Nanobody variants against a bacterial GNAT family acetyltransferase

The target is a bacterial GNAT family acetyltransferase: MIDKDKFHMFNYIKKEEYTGSMEGMRYMLRKKEGEEVRLEAVIWPEPYGYGATPEQKKQRMEFDFSARGLEEAVDWMNEQYVEQRDLWGVIK

Starting nanobody, numbered sequentially along the chain: EVQLVESGGGLVQPGGSLTLSCAASGSSFSSLRLAWYRQAPGKKRELVAGISSSGRTNYMDSVKGRFTISRDNAKNSVYLQMNSLRAEDTAVYYCAALEKVGDDYVLYWGQGTLVTVSS

Backbone model:
């Protein structure tokens, strides 16, 4: 499951896209500019990085750009990891 | 372990409204993330709306402005108010709960309640 030090992760995301993976699920957390600044979470199955993965394989959700929004984004990603486990590959 | 029981499904005309309810038991409700999913025949199950333990909500694009998820921690219940219903909203609706157990997450499901939007 995705674990985080939310304070340090959020400070990183203010400046850079944060990417990672969890047993076949790749993810990105980023600042999304617009009429207001949002936090965007993107998930997709391995094996490719964000740029090489077709858009139809990506799933996206937006949250408040805040430490609380990051907590909610991590919860959403963990939920999708469990709910869509066949998409992310076999654990056993 | 969390047990979830949905209710409130039925037949409704396009443009109508319906409220789904989900009663939870077995674990501390206030710490759960709750969600409604739906599955139409021949389609993958999809997240409709979610609500965090702090009450923050998220929605799939096609239901924003029409559906509202809410929770009542005193009644251990989560609700989905569905307004301006369309034929494409026809599906079995499932209540789901995400619980953190140690370092893992467990997703619990109800049995589902059928919503049919038809003339």
């Amino acid at each position: 499951m995705i674990d985080k030090d939310k304070f340090h992760m959020f400070n990183y995301i203010k400046k850079e896209e944060y990417t990672g993976s969890m047993e076949g699920m790749r993810y990105m957390l980023r600042k999304k500019e617009g009429e207001e600044v949002r936090l965007e979470a993107v998930i997709w199955p391995e094996p490719y990085g964000y740029g090489a993965t077709p858009e139809q394989k990506k799933q996206r959700m937006e949250f408040d750009f805040s430490a609380r929004g990051l907590e909610e984004a991590v919860d959403w990603m963990n939920e999708q990891y469990v709910e869509q486990r066949d998409l992310w590959g076999v654990i056993k | 372990e969390v047990q979830l029981v949905e209710s409130g499904g039925g037949l409704v005309q396009p443009g109508g409204s319906l409220t789904l309810s989900c009663a939870a038991s077995g674990s501390s409700f206030s710490s759960l993330r709750l969600a409604w999913y739906r599955q139409a025949p021949g389609k993958k199950r999809e997240l409709v709306a979610g609500i965090s333990s702090s009450g923050r909500t998220n929605y799939m694009d096609s239901v924003k402005g029409r559906f509202t998820i809410s929770r009542d921690n005193a009644k251990n219940s989560v609700y989905l108010q569905m307004n301006s219903l369309r034929a494409e909203d026809t599906a079995v609706y499932y209540c789901a709960a995400l619980e953190k157990v140690g370092d893992d997450y467990v997703l619990y499901w109800g049995q589902g309640t059928l919503v049919t939007v038809s003339s």

All structures and binding outcomes here are computed predictions, not assay measurements.

Variant 1 is p.Leu107Tyr in CDR3. It underperforms in silico against the starting design, which remains the baseline. Binder Leu107 rests against target Glu79 and Glu83, whereas the tyrosine version cannot be placed reliably on the target. The larger ring may fit poorly against this stretch of helix.

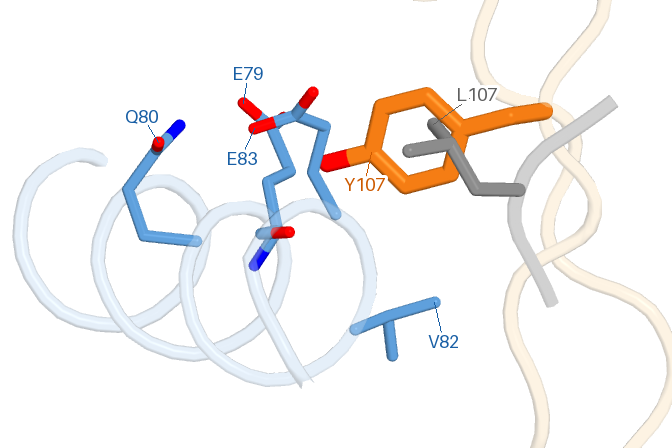
Close-up of p.Leu107Tyr, with the old side chain gray, the new one orange, and target Glu79, Gln80, Val82 and Glu83 blue. Dashes in these pictures mark polar contacts in a single prediction; the text counts only contacts that most of the models share.

Variant 2 is p.Tyr105Asn + p.Leu107Ile, both in CDR3. Computed binding goes down. In the baseline, binder Tyr105 lies against target Met1 and Asn78, and Leu107 against target Glu79 and Glu83. The variant's position is uncertain, so the lost ring, the differently branched isoleucine or both could be responsible.

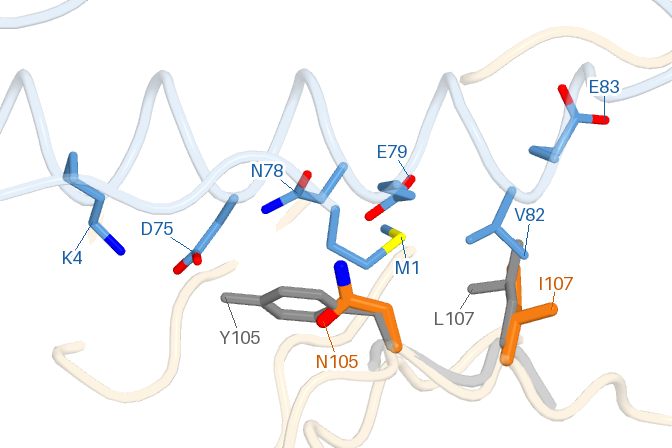
The p.Tyr105Asn + p.Leu107Ile sites with target Met1, Asn78, Glu79 and Glu83.

Variant 3, p.Ser53Ile + p.Thr57Ala, alters CDR2. The modelled interface deteriorates. Neither original residue keeps a steady hold on the target, yet the variant yields no dependable complex. The contacts do not explain this.

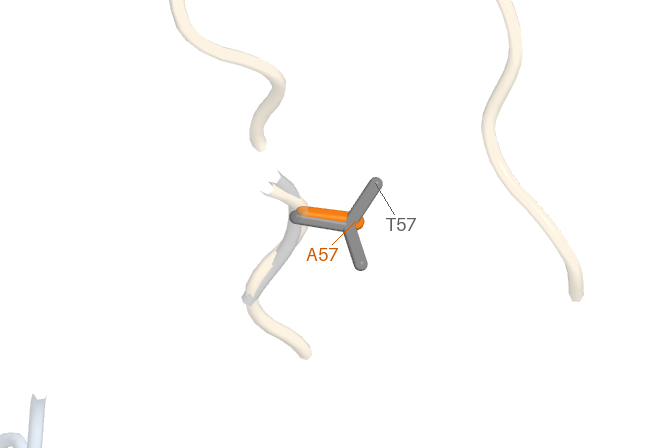
The p.Thr57Ala site, with no target residue near enough to draw.

Variant 4 is p.Ser52Arg in CDR2. Computed binding is about level, and the baseline stays. Binder Ser52 sits against target Glu72; the arginine hydrogen-bonds to that residue's backbone and forms a salt bridge with target Glu79. The nanobody also shifts. Target Glu83 trades its salt bridge with binder Arg45 for one with Arg33, while binder Tyr37 leaves target Glu79, hydrogen-bonds to Glu83 and meets Gln84. Gains and losses appear to cancel.

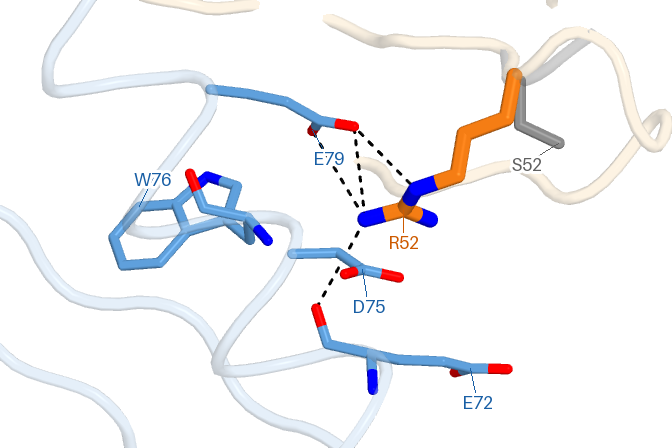
The p.Ser52Arg site with target Glu72, Asp75, Trp76 and Glu79.

Variant 5 is p.Thr57Ala alone. The modelled interface improves, and this becomes the baseline. Neither threonine nor alanine here makes lasting target contact, so the effect is presumably indirect. Elsewhere, binder Tyr105 leaves target Met1 and gains a hydrogen bond to Asn78. The comparison suggests that p.Ser53Ile was the liability in the setting of variant 3.

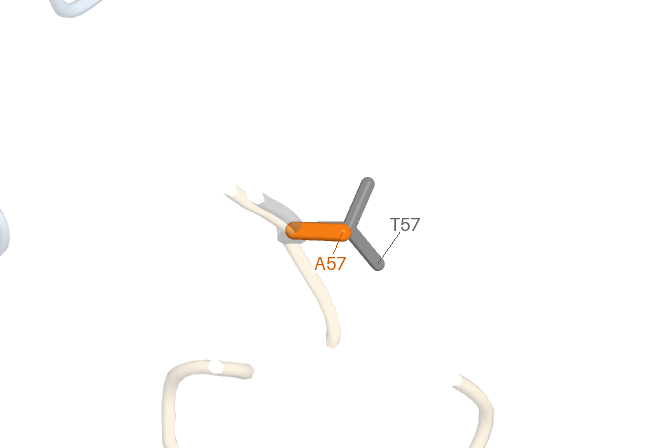
Close-up of p.Thr57Ala, with no target residue in drawing range.

Variant 6 combines CDR1 and CDR3 replacements, p.Arg33Phe + p.Leu107Ile. Computed binding goes down sharply. Binder Arg33 lies along target Asp75, Trp76 and Glu79, forming a salt bridge with the last, and binder Leu107 covers target Glu79, Val82 and Glu83. No convincing arrangement emerges for the variant. Losing a positive charge beside an acidic helix is a plausible cause, though the replacements are not separated.

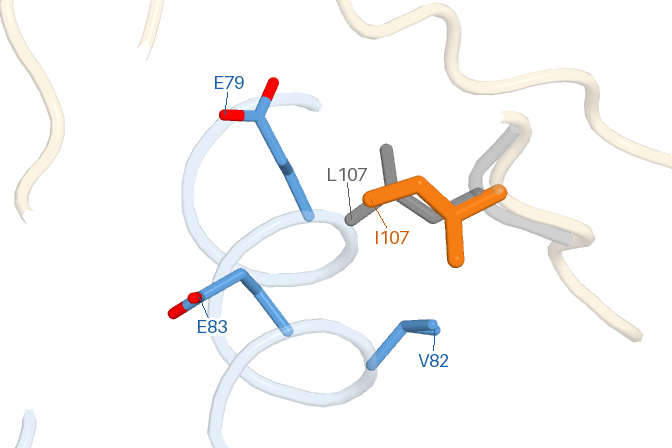
The p.Leu107Ile site with target Glu79, Val82 and Glu83.

Variant 7 is p.Ser54Val in CDR2. It roughly matches the baseline in silico and is not kept. Serine only grazes target Glu72, and valine only grazes Arg68 and Glu72. It is probably too short to bury much surface.

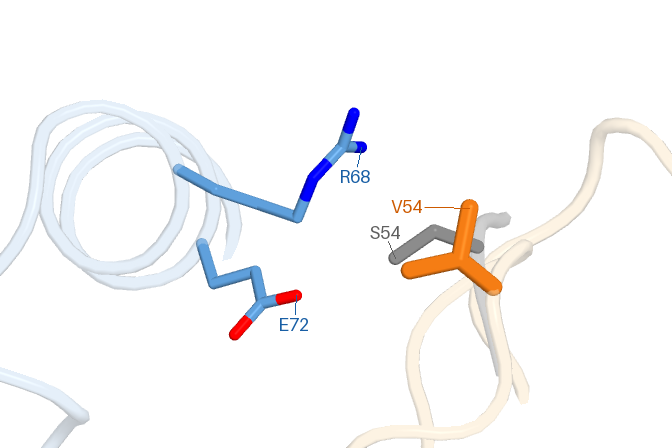
The p.Ser54Val site with target Arg68 and Glu72.

Variant 8 is p.Ser54Tyr. It outperforms the baseline in silico and is carried forward. Where serine brushed target Glu72, tyrosine settles against Arg68 and Glu71 at the start of the helix. Binder Leu98 also gains contact with target Asp75, while binder Arg56 loses its salt bridge to target Glu72. The ring seems to supply the reach that serine and valine lack.

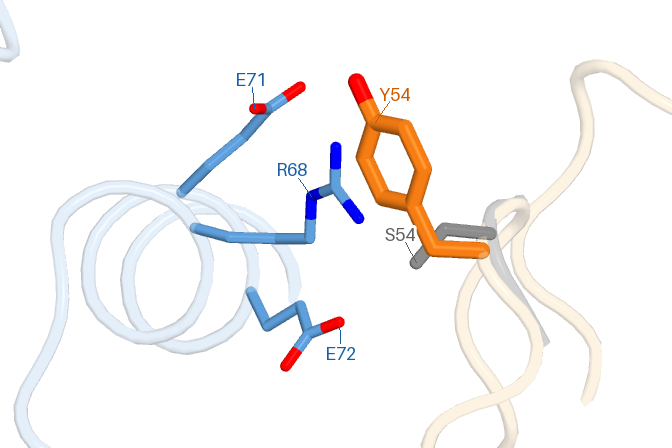
The p.Ser54Tyr site with target Arg68, Glu71 and Glu72.

Variant 9 is p.Tyr105Thr in CDR3. The modelled interface deteriorates severely. Binder Tyr105 both leans on target Asn78 and hydrogen-bonds to it, and with threonine the nanobody has no well-defined placement. Threonine retains a hydroxyl, but likely cannot match the ring's length and flat surface.

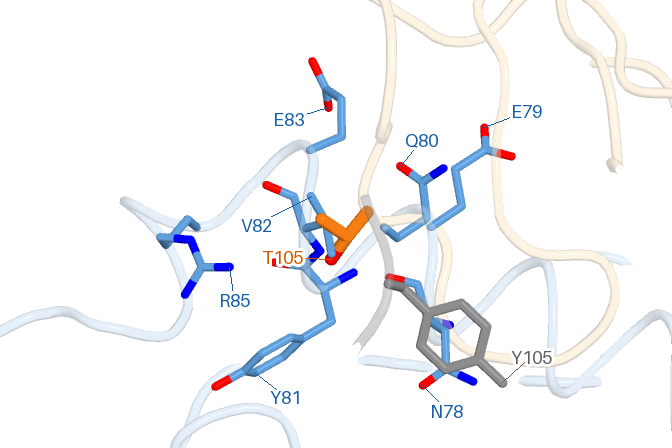
The p.Tyr105Thr site with target residues including Asn78, Glu79 and Val82.

Variant 10, p.Leu107Arg in CDR3, underperforms in silico by a wide margin. Leucine's packing against target Glu79 and Glu83 gives way to an unreliable complex. Although arginine could in principle pair with glutamates, this spot seems to prefer a compact nonpolar group against their carbon stems.

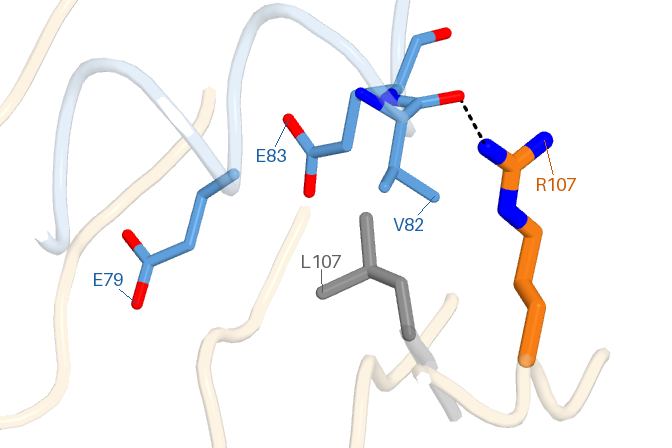
Close-up of p.Leu107Arg with target Glu79, Val82 and Glu83.

Variant 11 is p.Arg33Val in CDR1. Computed binding goes down steeply. Arginine spans target Asp75, Trp76 and Glu79 and pairs with the Glu79 charge; valine's contacts cannot be assigned with confidence. This single replacement isolates binder position 33, where length, positive charge or both appear to matter.

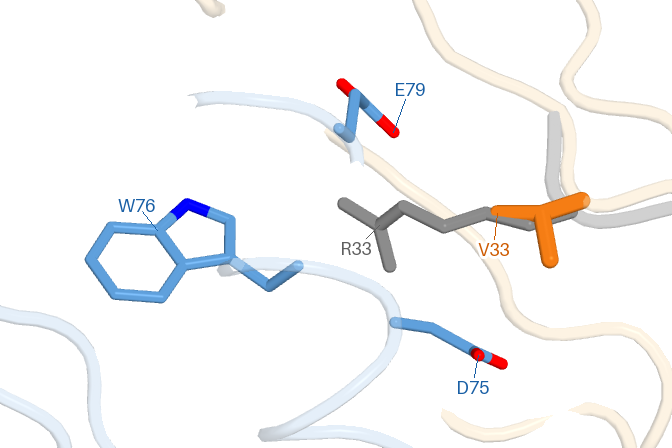
The p.Arg33Val site with target Asp75, Trp76 and Glu79.

Variant 12 is p.Asn58Leu + p.Tyr105Met, in CDR2 and CDR3. It heavily underperforms in silico. Binder Asn58 had rested on target strand residues Met61 and Phe63, and Tyr105 on target Asn78, but the variant has no trustworthy docking position. Methionine lacks tyrosine's ring and hydroxyl, which echoes variant 9, although the leucine may contribute too.

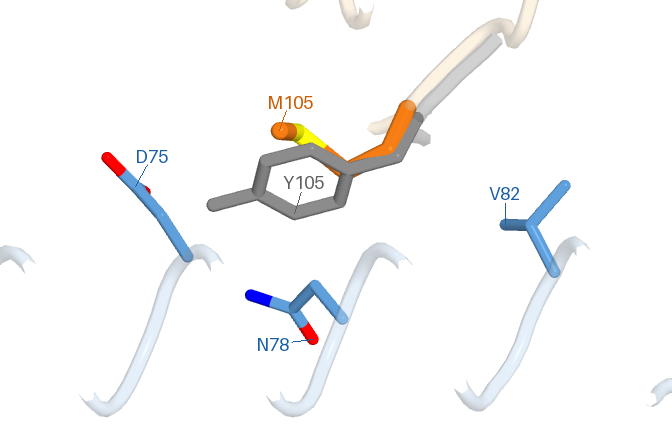
The p.Tyr105Met site with target Asp75, Asn78 and Val82.

Variant 13 is p.Leu98Tyr in CDR3. The modelled interface deteriorates greatly. Binder Leu98 nestles against target Asp75 and Glu79, a helical turn apart. With tyrosine the complex becomes uncertain, perhaps because the rigid ring crowds the middle of the interface.

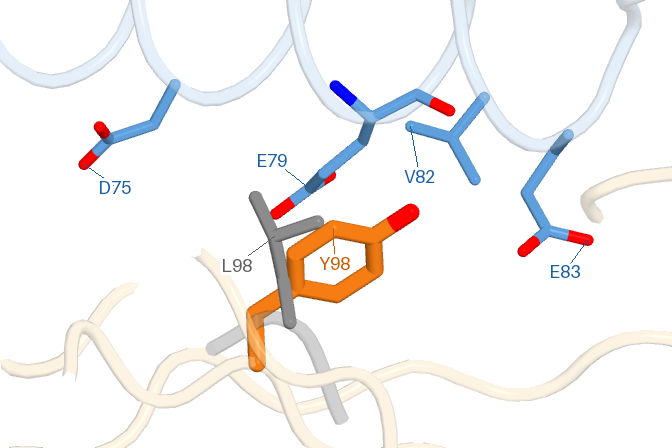
The p.Leu98Tyr site with target Asp75, Glu79, Val82 and Glu83.

Variant 14 is p.Ser53Ile + p.Gly55Asn in CDR2. Computed binding goes up, and both replacements join the baseline. Neither old residue had steady target contact; now Ile53 just skims target Glu71, and Asn55 still has none. Binder Tyr54 extends its packing to target Glu72, and binder Arg56 moves its salt bridge from target Asp64 to Glu72. The loop may be better seated, but neither replacement can be credited alone. Given variant 3, the effect of Ile53 may depend on its neighbours.

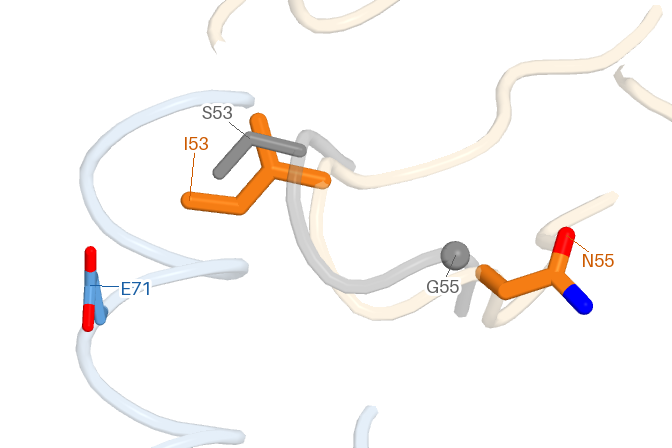
The p.Ser53Ile + p.Gly55Asn sites with target Glu71.

Variant 15, p.Lys100Tyr in CDR3, underperforms in silico. Lysine has no persistent target contact, whereas tyrosine hydrogen-bonds to target Asp75 and Asn78 and lies against Asp75. These gains do not explain the result. One possibility is that the lysine's charge helps at a distance from the acidic surface.

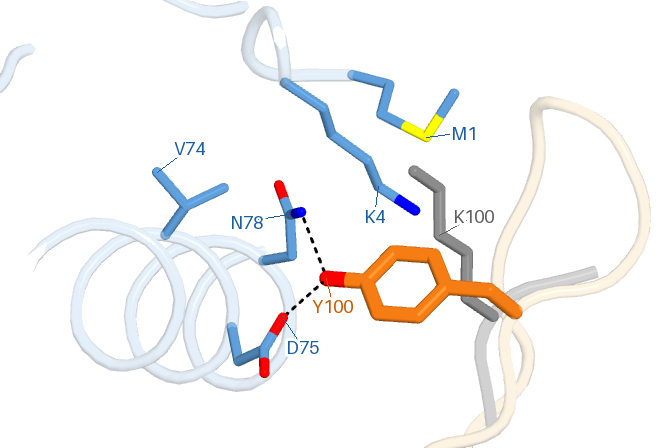
The p.Lys100Tyr site with target residues including Val74, Asp75 and Asn78.

Variant 16 is p.Arg33Tyr in CDR1. Computed binding goes far down. Baseline Arg33 touches target Trp76 and forms its salt bridge with Glu79, while the tyrosine variant cannot be positioned with any certainty. Bulk and a hydroxyl apparently do not substitute for a flexible, positively charged side chain.

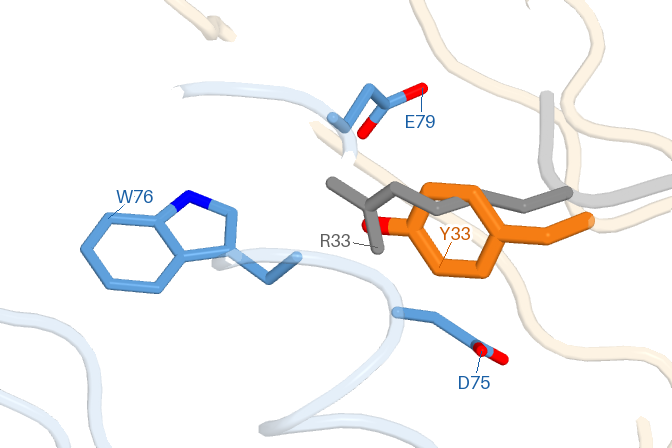
Close-up of p.Arg33Tyr with target Asp75, Trp76 and Glu79.

The best design overall is variant 14, which carries p.Ser53Ile + p.Ser54Tyr + p.Gly55Asn + p.Thr57Ala. It far outperforms the start in silico, and its interface is predicted with confidence.

Final sequence: EVQLVESGGGLVQPGGSLTLSCAASGSSFSSLRLAWYRQAPGKKRELVAGISIYNRANYMDSVKGRFTISRDNAKNSVYLQMNSLRAEDTAVYYCAALEKVGDDYVLYWGQGTLVTVSS

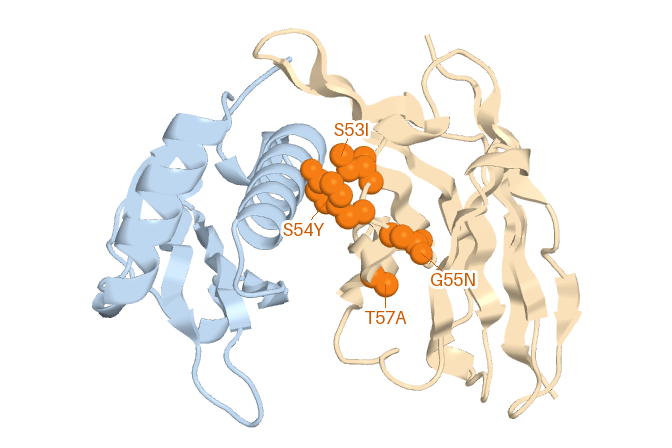
The whole final complex, with the target pale blue, the binder pale orange and side chains that differ from the start as orange spheres.

The predictions favor a binder that covers the target's acidic helical face from Arg68 to Glu83. They favor arginine at binder position 33 to pair with target Glu79, leucines at 98 and 107 to lie along the helix, and tyrosine at 105 to pack against and hydrogen-bond to target Asn78. The framework also takes part, though it was never varied: binder Tyr37 hydrogen-bonds to target Glu79 and Gln80, binder Lys44 to target Gln84, and binder Arg45 and Trp109 engage target Glu83.

The predicted gains lie in CDR2. Tyrosine at binder position 54 reaches target Arg68, Glu71 and Glu72 and, in the final design, hydrogen-bonds to Glu71, while binder Ser52 and Arg56 hold target Glu72. Binder Ala57 and the Ile53 and Asn55 pair seem to help indirectly. The predictions disfavor neutral replacements for binder Arg33, smaller residues at 105, tyrosine at 98 or 100, and tyrosine or arginine at 107. Even on this acidic surface, they do not reward added positive charge or extra contacts automatically.